# Side-chain changes in a minibinder against Legionella hydroxyacylglutathione hydrolase

The target is hydroxyacylglutathione hydrolase from Legionella.

Target sequence: MPIIPIPAFTDNYIWVILDKDAGVFDCVDPGDAEPVLQFMQAHQLKLRSILLTHHHHDHIGGVGTLIKHVPTCLVYGPHDPRIPYINHPVKEHQTIHVGRHTFQILFNPGHTSSHISYYEPHEGWLFCGDTLFSAGCGRVFDGTLNELHQSMQLFKSLPPTTKVFCAHEYTLQNLRFARTVEPNNQFTQNYLKKIQTQSTSCTLPSTLEIEQLINPFLRTDAPEVQAYAQHHDATAKDSLDVFRILREQKNKFK

Starting binder sequence: SEIEKDLKEEIKELIKLIKEYPIEDPEDAKEFKELIKEFAKNPTISELREIKKRLEKILKKLEHD

A model of the two together, with the target as the first chain:
């Protein structure tokens, strides 16, 4: 598997894309330089490029140190003045070449105003940062709720075999909420049992196919999700209303 | 040392970023004030690494909570 998680902080993953034949790797959202530097030394691989999704410190905080250690490193990221290290800014519809891989840049604001994702259509890889999580979605910070909803619809339109490499290990807590939204959803119940009993701590990657079965934020058209939303707000009518109520209830969920 | 200088600059930047938010959790506000005091006491490299980690924990909550 050419994609490796490097744990950072409490619950982050820095995703590594290996290119062993070239003696290099790329990484996504290195919020902490130290585990990436340790990976470089342990595997004798050179960091080729950094792919940034958004400006939060737990995604960019390691970049300054990493580029001091590897001055040739390419730093891709959104046009956002809060991220000072980007030497290859990218935008929606742009294509970048990282080794043999072609990434399409998706614009998916909501969590933040400038959030982007890296989509590799041939391998079916989606690096979506803090917008889509397994069984959940990100909170709204300096973006908008409407933007977050539209960004989730964009991801839903991608091929169902797409692997989801999101930035946080939130699957278990998200499934506990998802179970309250759809208590009769057998896919959610089975996935929760699987995660609770697996021997490994990493639950990622997911797939968009799995997420459309278990993730209430991608299931606003499902009858049980709509019933949940209408229970909390009887005036809820459309997908955006349902999505808003889900985000509000998840923010309150313990 | 170069490591020490780098850590100090990173900590100064973290403090600047945290100050851009209101800290609503009183335990986090207390911790932030303590970390500023610890930073001013000429900490060792090991203590600088720990101060950095504790500041990053606060900032993560401010940027995710």
């Amino acid at each position: 598997m050419p994609i490796i998680p490097i744990p950072a902080f409490t619950d982050n993953y820095i995703w590594v894309i290996l290119d062993k034949d070239a003696g290099v790797f790329d990484c996504v959202d290195p919020g902490d330089a130290e585990p990436v530097l340790q990976f470089m030394q342990a595997h004798q691989l050179k960091l080729r490029s950094i792919l940034l999704t958004h400006h939060h410190h737990d995604h960019i905080g390691g970049v300054g140190t990493l580029i001091k250690h590897v001055p040739t490193c390419l730093v891709y990221g959104p046009h956002d003045p809060r991220i000072p290290y980007i030497n290859h800014p990218v935008k929606e519809h742009q294509t970048i070449h990282v080794g043999r891989h072609t990434f399409q840049i998706l614009f998916n604001p909501g969590h933040t105003s400038s959030h982007i994702s890296y989509y590799e259509p041939h391998e079916g890889w989606l690096f979506c940062g803090d917008t889509l999580f397994s069984a959940g979605c990100g909170r709204v910070f300096d973006g908008t709720l409407n933007e977050l909803h539209q960004s989730m619809q964009l991801f839903k339109s991608l091929p169902p075999t797409t692997k989801v490499f999101c930035a946080h290990e939130y699957t278990l807590q998200n499934l506990r909420f998802a179970r309250t939204v759809e208590p009769n959803n057998q896919f959610t119940q089975n996935y929760l049992k699987k995660i609770q009993t697996q021997s490994t701590s990493c639950t990622l990657p997911s797939t968009l196919e799995i997420e459309q079965l278990i993730n209430p934020f991608l299931r606003t058209d499902a009858p049980e999700v709509q019933a949940y939303a209408q229970h909390h707000d009887a005036t809820a009518k459309d997908s955006l209303d349902v999505f808003r109520i889900l985000r509000e209830q998840k923010n309150k969920f313990k | 040392s170069e490591i020490e200088k780098d850590l100090k600059e990173e900590i100064k930047e973290l403090i600047k970023l945290i100050k851009e938010y209101p800290i609503e959790d009183p335990e986090d506000a207390k911790e932030f004030k303590e970390l500023i005091k610890e930073f001013a006491k000429n900490p060792t490299i090991s203590e600088l690494r720990e101060i950095k980690k504790r500041l990053e924990k606060i900032l993560k909550k401010l940027e995710h909570d």

All structures and binding outcomes described here are computed, and none has been measured.

## Tryptophan in place of Glu63

With tryptophan in place of Glu63, the binder is expected to bind far less tightly than the reference, meaning the best design so far, here the starting sequence. From helix 3, the glutamate contacts target His56 and His57 and hydrogen-bonds to the His57 backbone, despite lying near the like-charged target Asp58. The tryptophan design yields no reliable bound structure, possibly because the bulky ring does not fit. Glu63 stays.

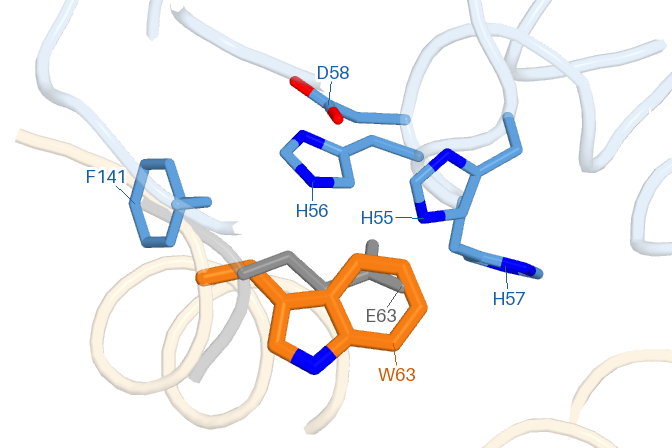
Tryptophan (orange) in place of binder Glu63 (gray), with target His55, His56, His57, Asp58 and Phe141 in blue. Here and below, any dashes link polar atoms that lie close in one sampled model; the description keeps to bonds found in a majority of the models.

## Asparagine in place of Glu56

The design with asparagine in place of Glu56 is predicted to associate with the target far more readily than the reference. In helix 3, the glutamate rests against target Phe9 and His57 and hydrogen-bonds to the latter. Asparagine keeps only the Phe9 contact, but elsewhere binder Glu2 now meets target His69, and binder Asp6 packs against target Thr65 and hydrogen-bonds to His69. The gain may reflect better seating of helix 1, or less negative charge near the target's acidic loops. This design becomes the reference.

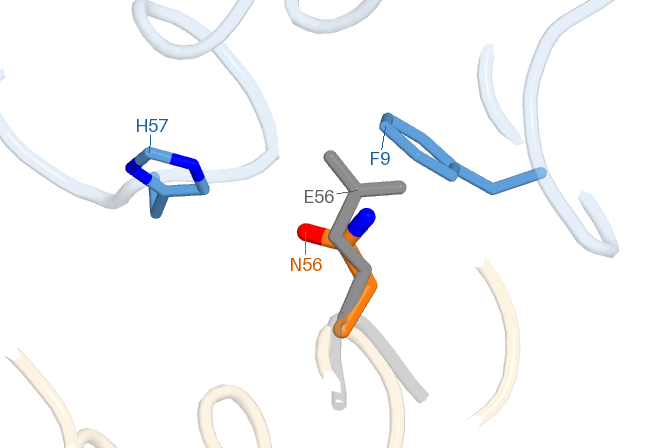
Asparagine in place of binder Glu56, with target Phe9 and His57.

## Valine in place of Leu17

For the design with valine in place of Leu17, the predicted affinity improves. Both side chains only graze target His57 from helix 1, so the contacts do not explain the advantage of the smaller one. The change is carried forward.

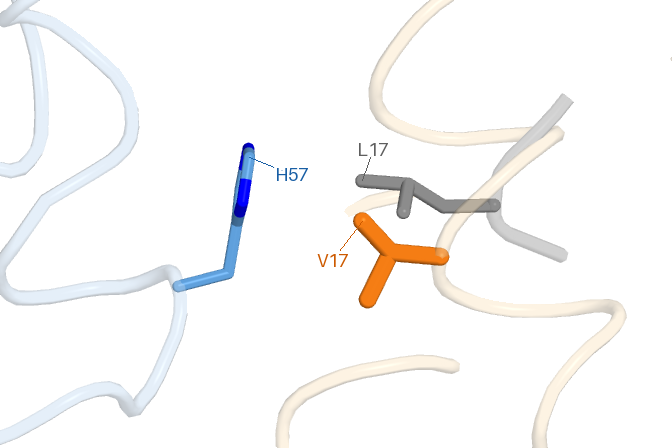
Valine in place of binder Leu17, with target His57.

## Tyrosine in place of Asp6

Tyrosine in place of Asp6 brings a large decline from the reference in computed affinity. This helix 1 position still touches target Thr65 but loses its hydrogen bond to target His69, and binder Glu2 also loses contact with that histidine. A short carboxylate probably suits His69 better than a large phenol does. Asp6 is retained.

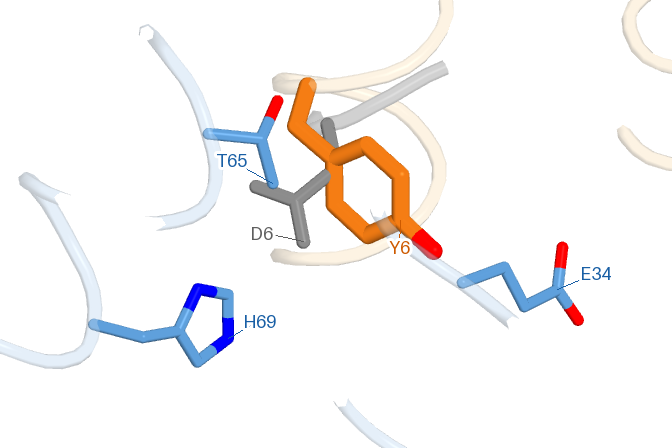
Tyrosine in place of binder Asp6, with target Glu34, Thr65 and His69.

## Arginine in place of Glu63

When arginine is put in place of Glu63, modelled affinity for the target falls sharply. Arginine turns the like-charge pairing with target Asp58 into a salt bridge, hydrogen-bonds to target His56 and reaches target Phe141. Binder Val17 and His64 also gain contacts, with target His57 and Arg139 respectively. However, the hydrogen bond to the His57 backbone disappears, a loss that may outweigh these additions. The reference stands.

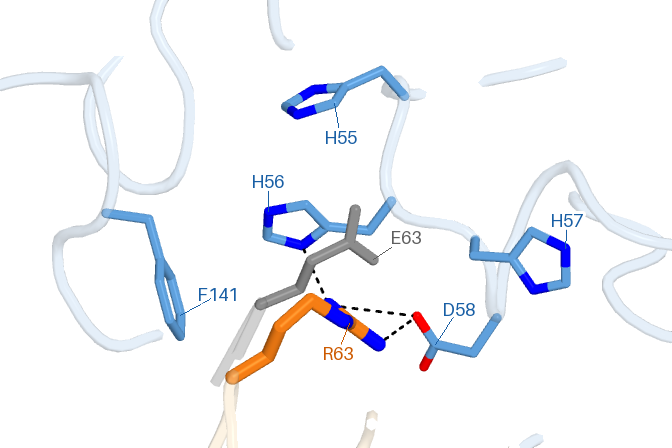
Arginine in place of binder Glu63, with target His56, His57, Asp58 and Phe141.

## Aspartate in place of Leu59

Predicted engagement of the target weakens greatly with aspartate in place of Leu59. The leucine, in helix 3, lies against target His57, whereas aspartate scarcely reaches His57 or target Asp58. The likely cost is lost nonpolar packing, compounded by a negative charge near Asp58. The change is discarded.

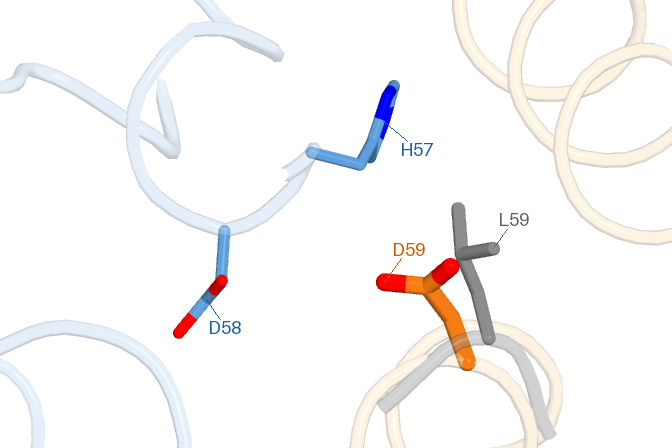
Aspartate in place of binder Leu59, with target His57 and Asp58.

## Isoleucine in place of Leu59

With isoleucine in place of Leu59, the binder is expected to bind more tightly. Isoleucine preserves the nonpolar contact with target His57 that aspartate gives up. Its different branching may fit the ring better, although the contacts do not distinguish it from leucine. Ile59 joins Asn56 and Val17 in the reference.

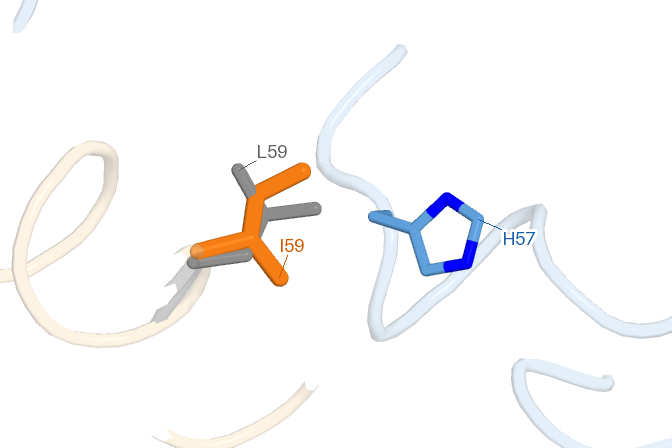
Isoleucine in place of binder Leu59, with target His57.

## Asparagine in place of His64

The design with asparagine in place of His64 is predicted to associate about as readily as the reference. At the end of helix 3, the histidine packs against and hydrogen-bonds to target Asp58, while asparagine merely brushes target Arg139. The Asp58 interaction therefore appears to contribute little overall. The reference keeps His64.

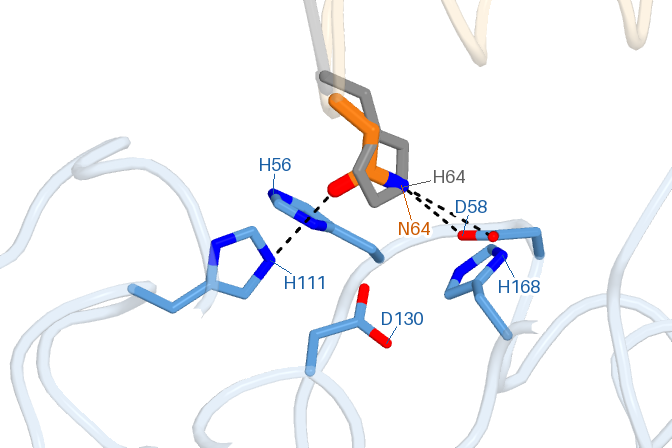
Asparagine in place of binder His64, with target His56, Asp58, His111, Asp130 and His168.

## Tyrosine in place of Glu63

For the design with tyrosine in place of Glu63, the computed affinity declines. Tyrosine keeps the packing against target His56 and the hydrogen bond to the target His57 backbone. It also reaches target Phe141, and binder His64 gains a backbone hydrogen bond with target Arg139. The preserved His57 bond may explain why tyrosine costs less than arginine, but the contacts leave its deficit against glutamate unexplained. Glu63 remains.

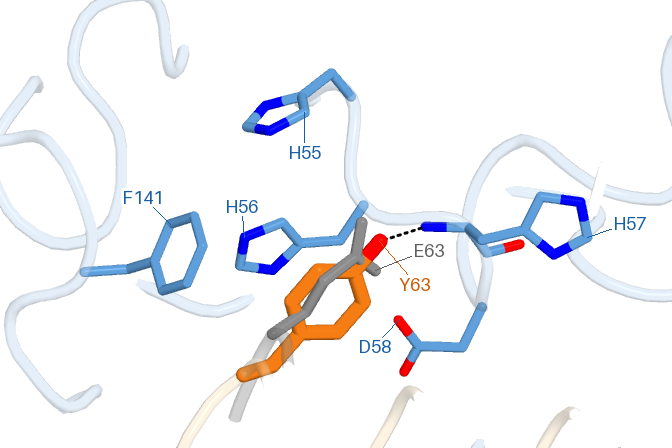
Tyrosine in place of binder Glu63, with target His56, His57, Asp58 and Phe141.

## Glutamine in place of Glu2

Glutamine in place of Glu2 produces no clear departure from the reference in predicted affinity. Near the start of helix 1, the glutamate leans on target His69, which the neutral amide only skims. Neither the charge nor the closer contact seems essential. The change is not adopted.

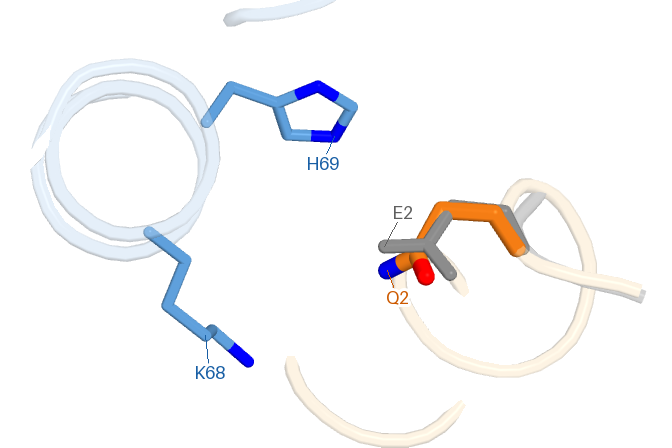
Glutamine in place of binder Glu2, with target Lys68 and His69.

## Valine in place of Tyr21

When valine is put in place of Tyr21, modelled affinity falls steeply. The tyrosine extends from a binder loop to pack against target Phe141. Valine makes no persistent target contact, and new packing between binder Glu63 and target His57 does not compensate. The reach and broad face of an aromatic ring probably matter here, and Tyr21 stays.

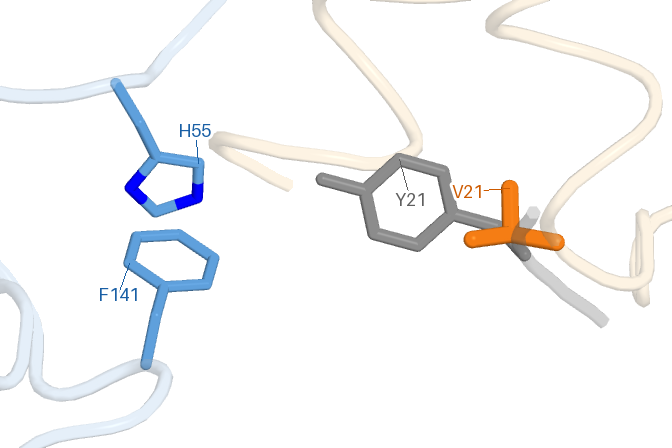
Valine in place of binder Tyr21, with target His55 and Phe141.

## Aspartate in place of Glu9

Predicted engagement of the target is essentially unchanged with aspartate in place of Glu9. Both carboxylates form a salt bridge from helix 1 to target Lys68, whose flexibility presumably accommodates the shorter partner. The reference retains Glu9.

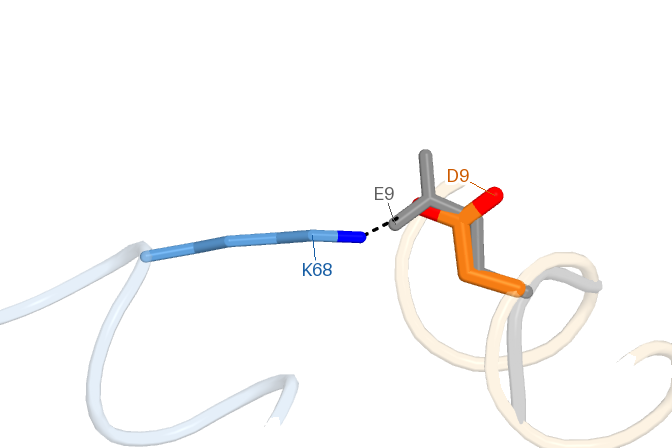
Aspartate in place of binder Glu9, with target Lys68.

## Leucine in place of Glu63

With leucine in place of Glu63, the binder is expected to bind much less tightly. Leucine still contacts target His56 and removes the like charge near target Asp58, but its side chain cannot hydrogen-bond to the target His57 backbone. New packing of binder Val17 against His57, and hydrogen bonds from binder Lys60 and Asp65 to target Tyr170, do not offset this. As with arginine, the missing backbone bond is a plausible cause. The change is rejected.

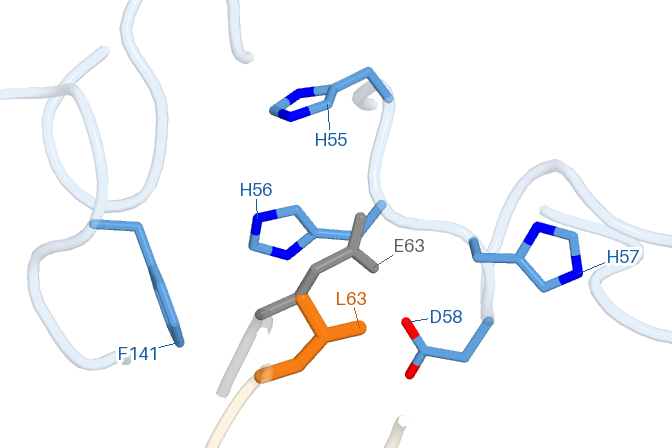
Leucine in place of binder Glu63, with target His56, His57, Asp58 and Phe141.

## Phenylalanine in place of Lys60

The design with phenylalanine in place of Lys60 is predicted to associate roughly as readily as the reference. This helix 3 position exchanges a salt bridge with target Asp11 for packing against target Asp58. The two interactions may be of similar value, or both may be minor. Lys60 is kept.

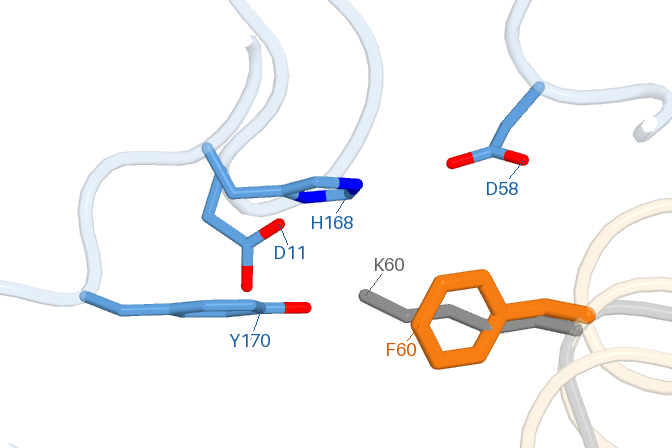
Phenylalanine in place of binder Lys60, with target Asp11, Asp58, His168 and Tyr170.

## Alanine in place of Leu14

For the design with alanine in place of Leu14, the computed affinity holds about steady. Shortening this helix 1 side chain removes most of its contact with target His57, and the salt bridge between binder Glu9 and target Lys68 is also lost. Both interactions appear dispensable in this setting. The reference is unchanged.

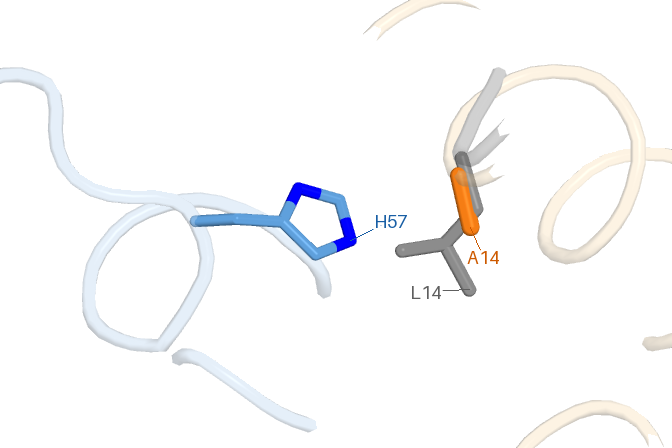
Alanine in place of binder Leu14, with target His57.

## The final design and what the target favors

The best design carries valine in place of Leu17, asparagine in place of Glu56 and isoleucine in place of Leu59. It is predicted to bind far better than the starting binder, through a confidently modelled interface.

Final binder sequence: SEIEKDLKEEIKELIKVIKEYPIEDPEDAKEFKELIKEFAKNPTISELREIKKRLNKIIKKLEHD

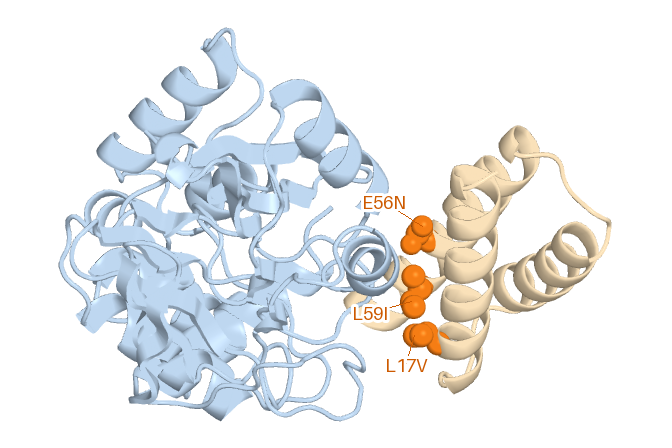
The final complex, with the target in pale blue, the binder in pale orange and binder Val17, Asn56 and Ile59 as orange spheres.

The predictions favor a binder whose helix 3 fits closely against the target loop bearing His56 and His57. Binder position 63 does best with glutamate, which hydrogen-bonds to that loop's backbone. Position 59 favors a nonpolar side chain against target His57, isoleucine over leucine, and position 56 favors neutral asparagine over glutamate beside target Phe9. Elsewhere, the models favor aromatic Tyr21 against target Phe141, valine at position 17, and the short, acidic Asp6, which in the final complex meets target Thr65, Lys68 and His69.

Binder positions 2, 9, 14, 60 and 64 each tolerate the one change tried. Binder Glu10, Arg49 and Lys52 make polar contacts with target Thr65, Glu34 and Asp32 respectively, but their importance is untested. The predictions argue against a bulky ring at position 6, a small aliphatic residue at 21, a carboxylate at 59, and trading the backbone hydrogen bond of Glu63 for extra packing or a better charge match.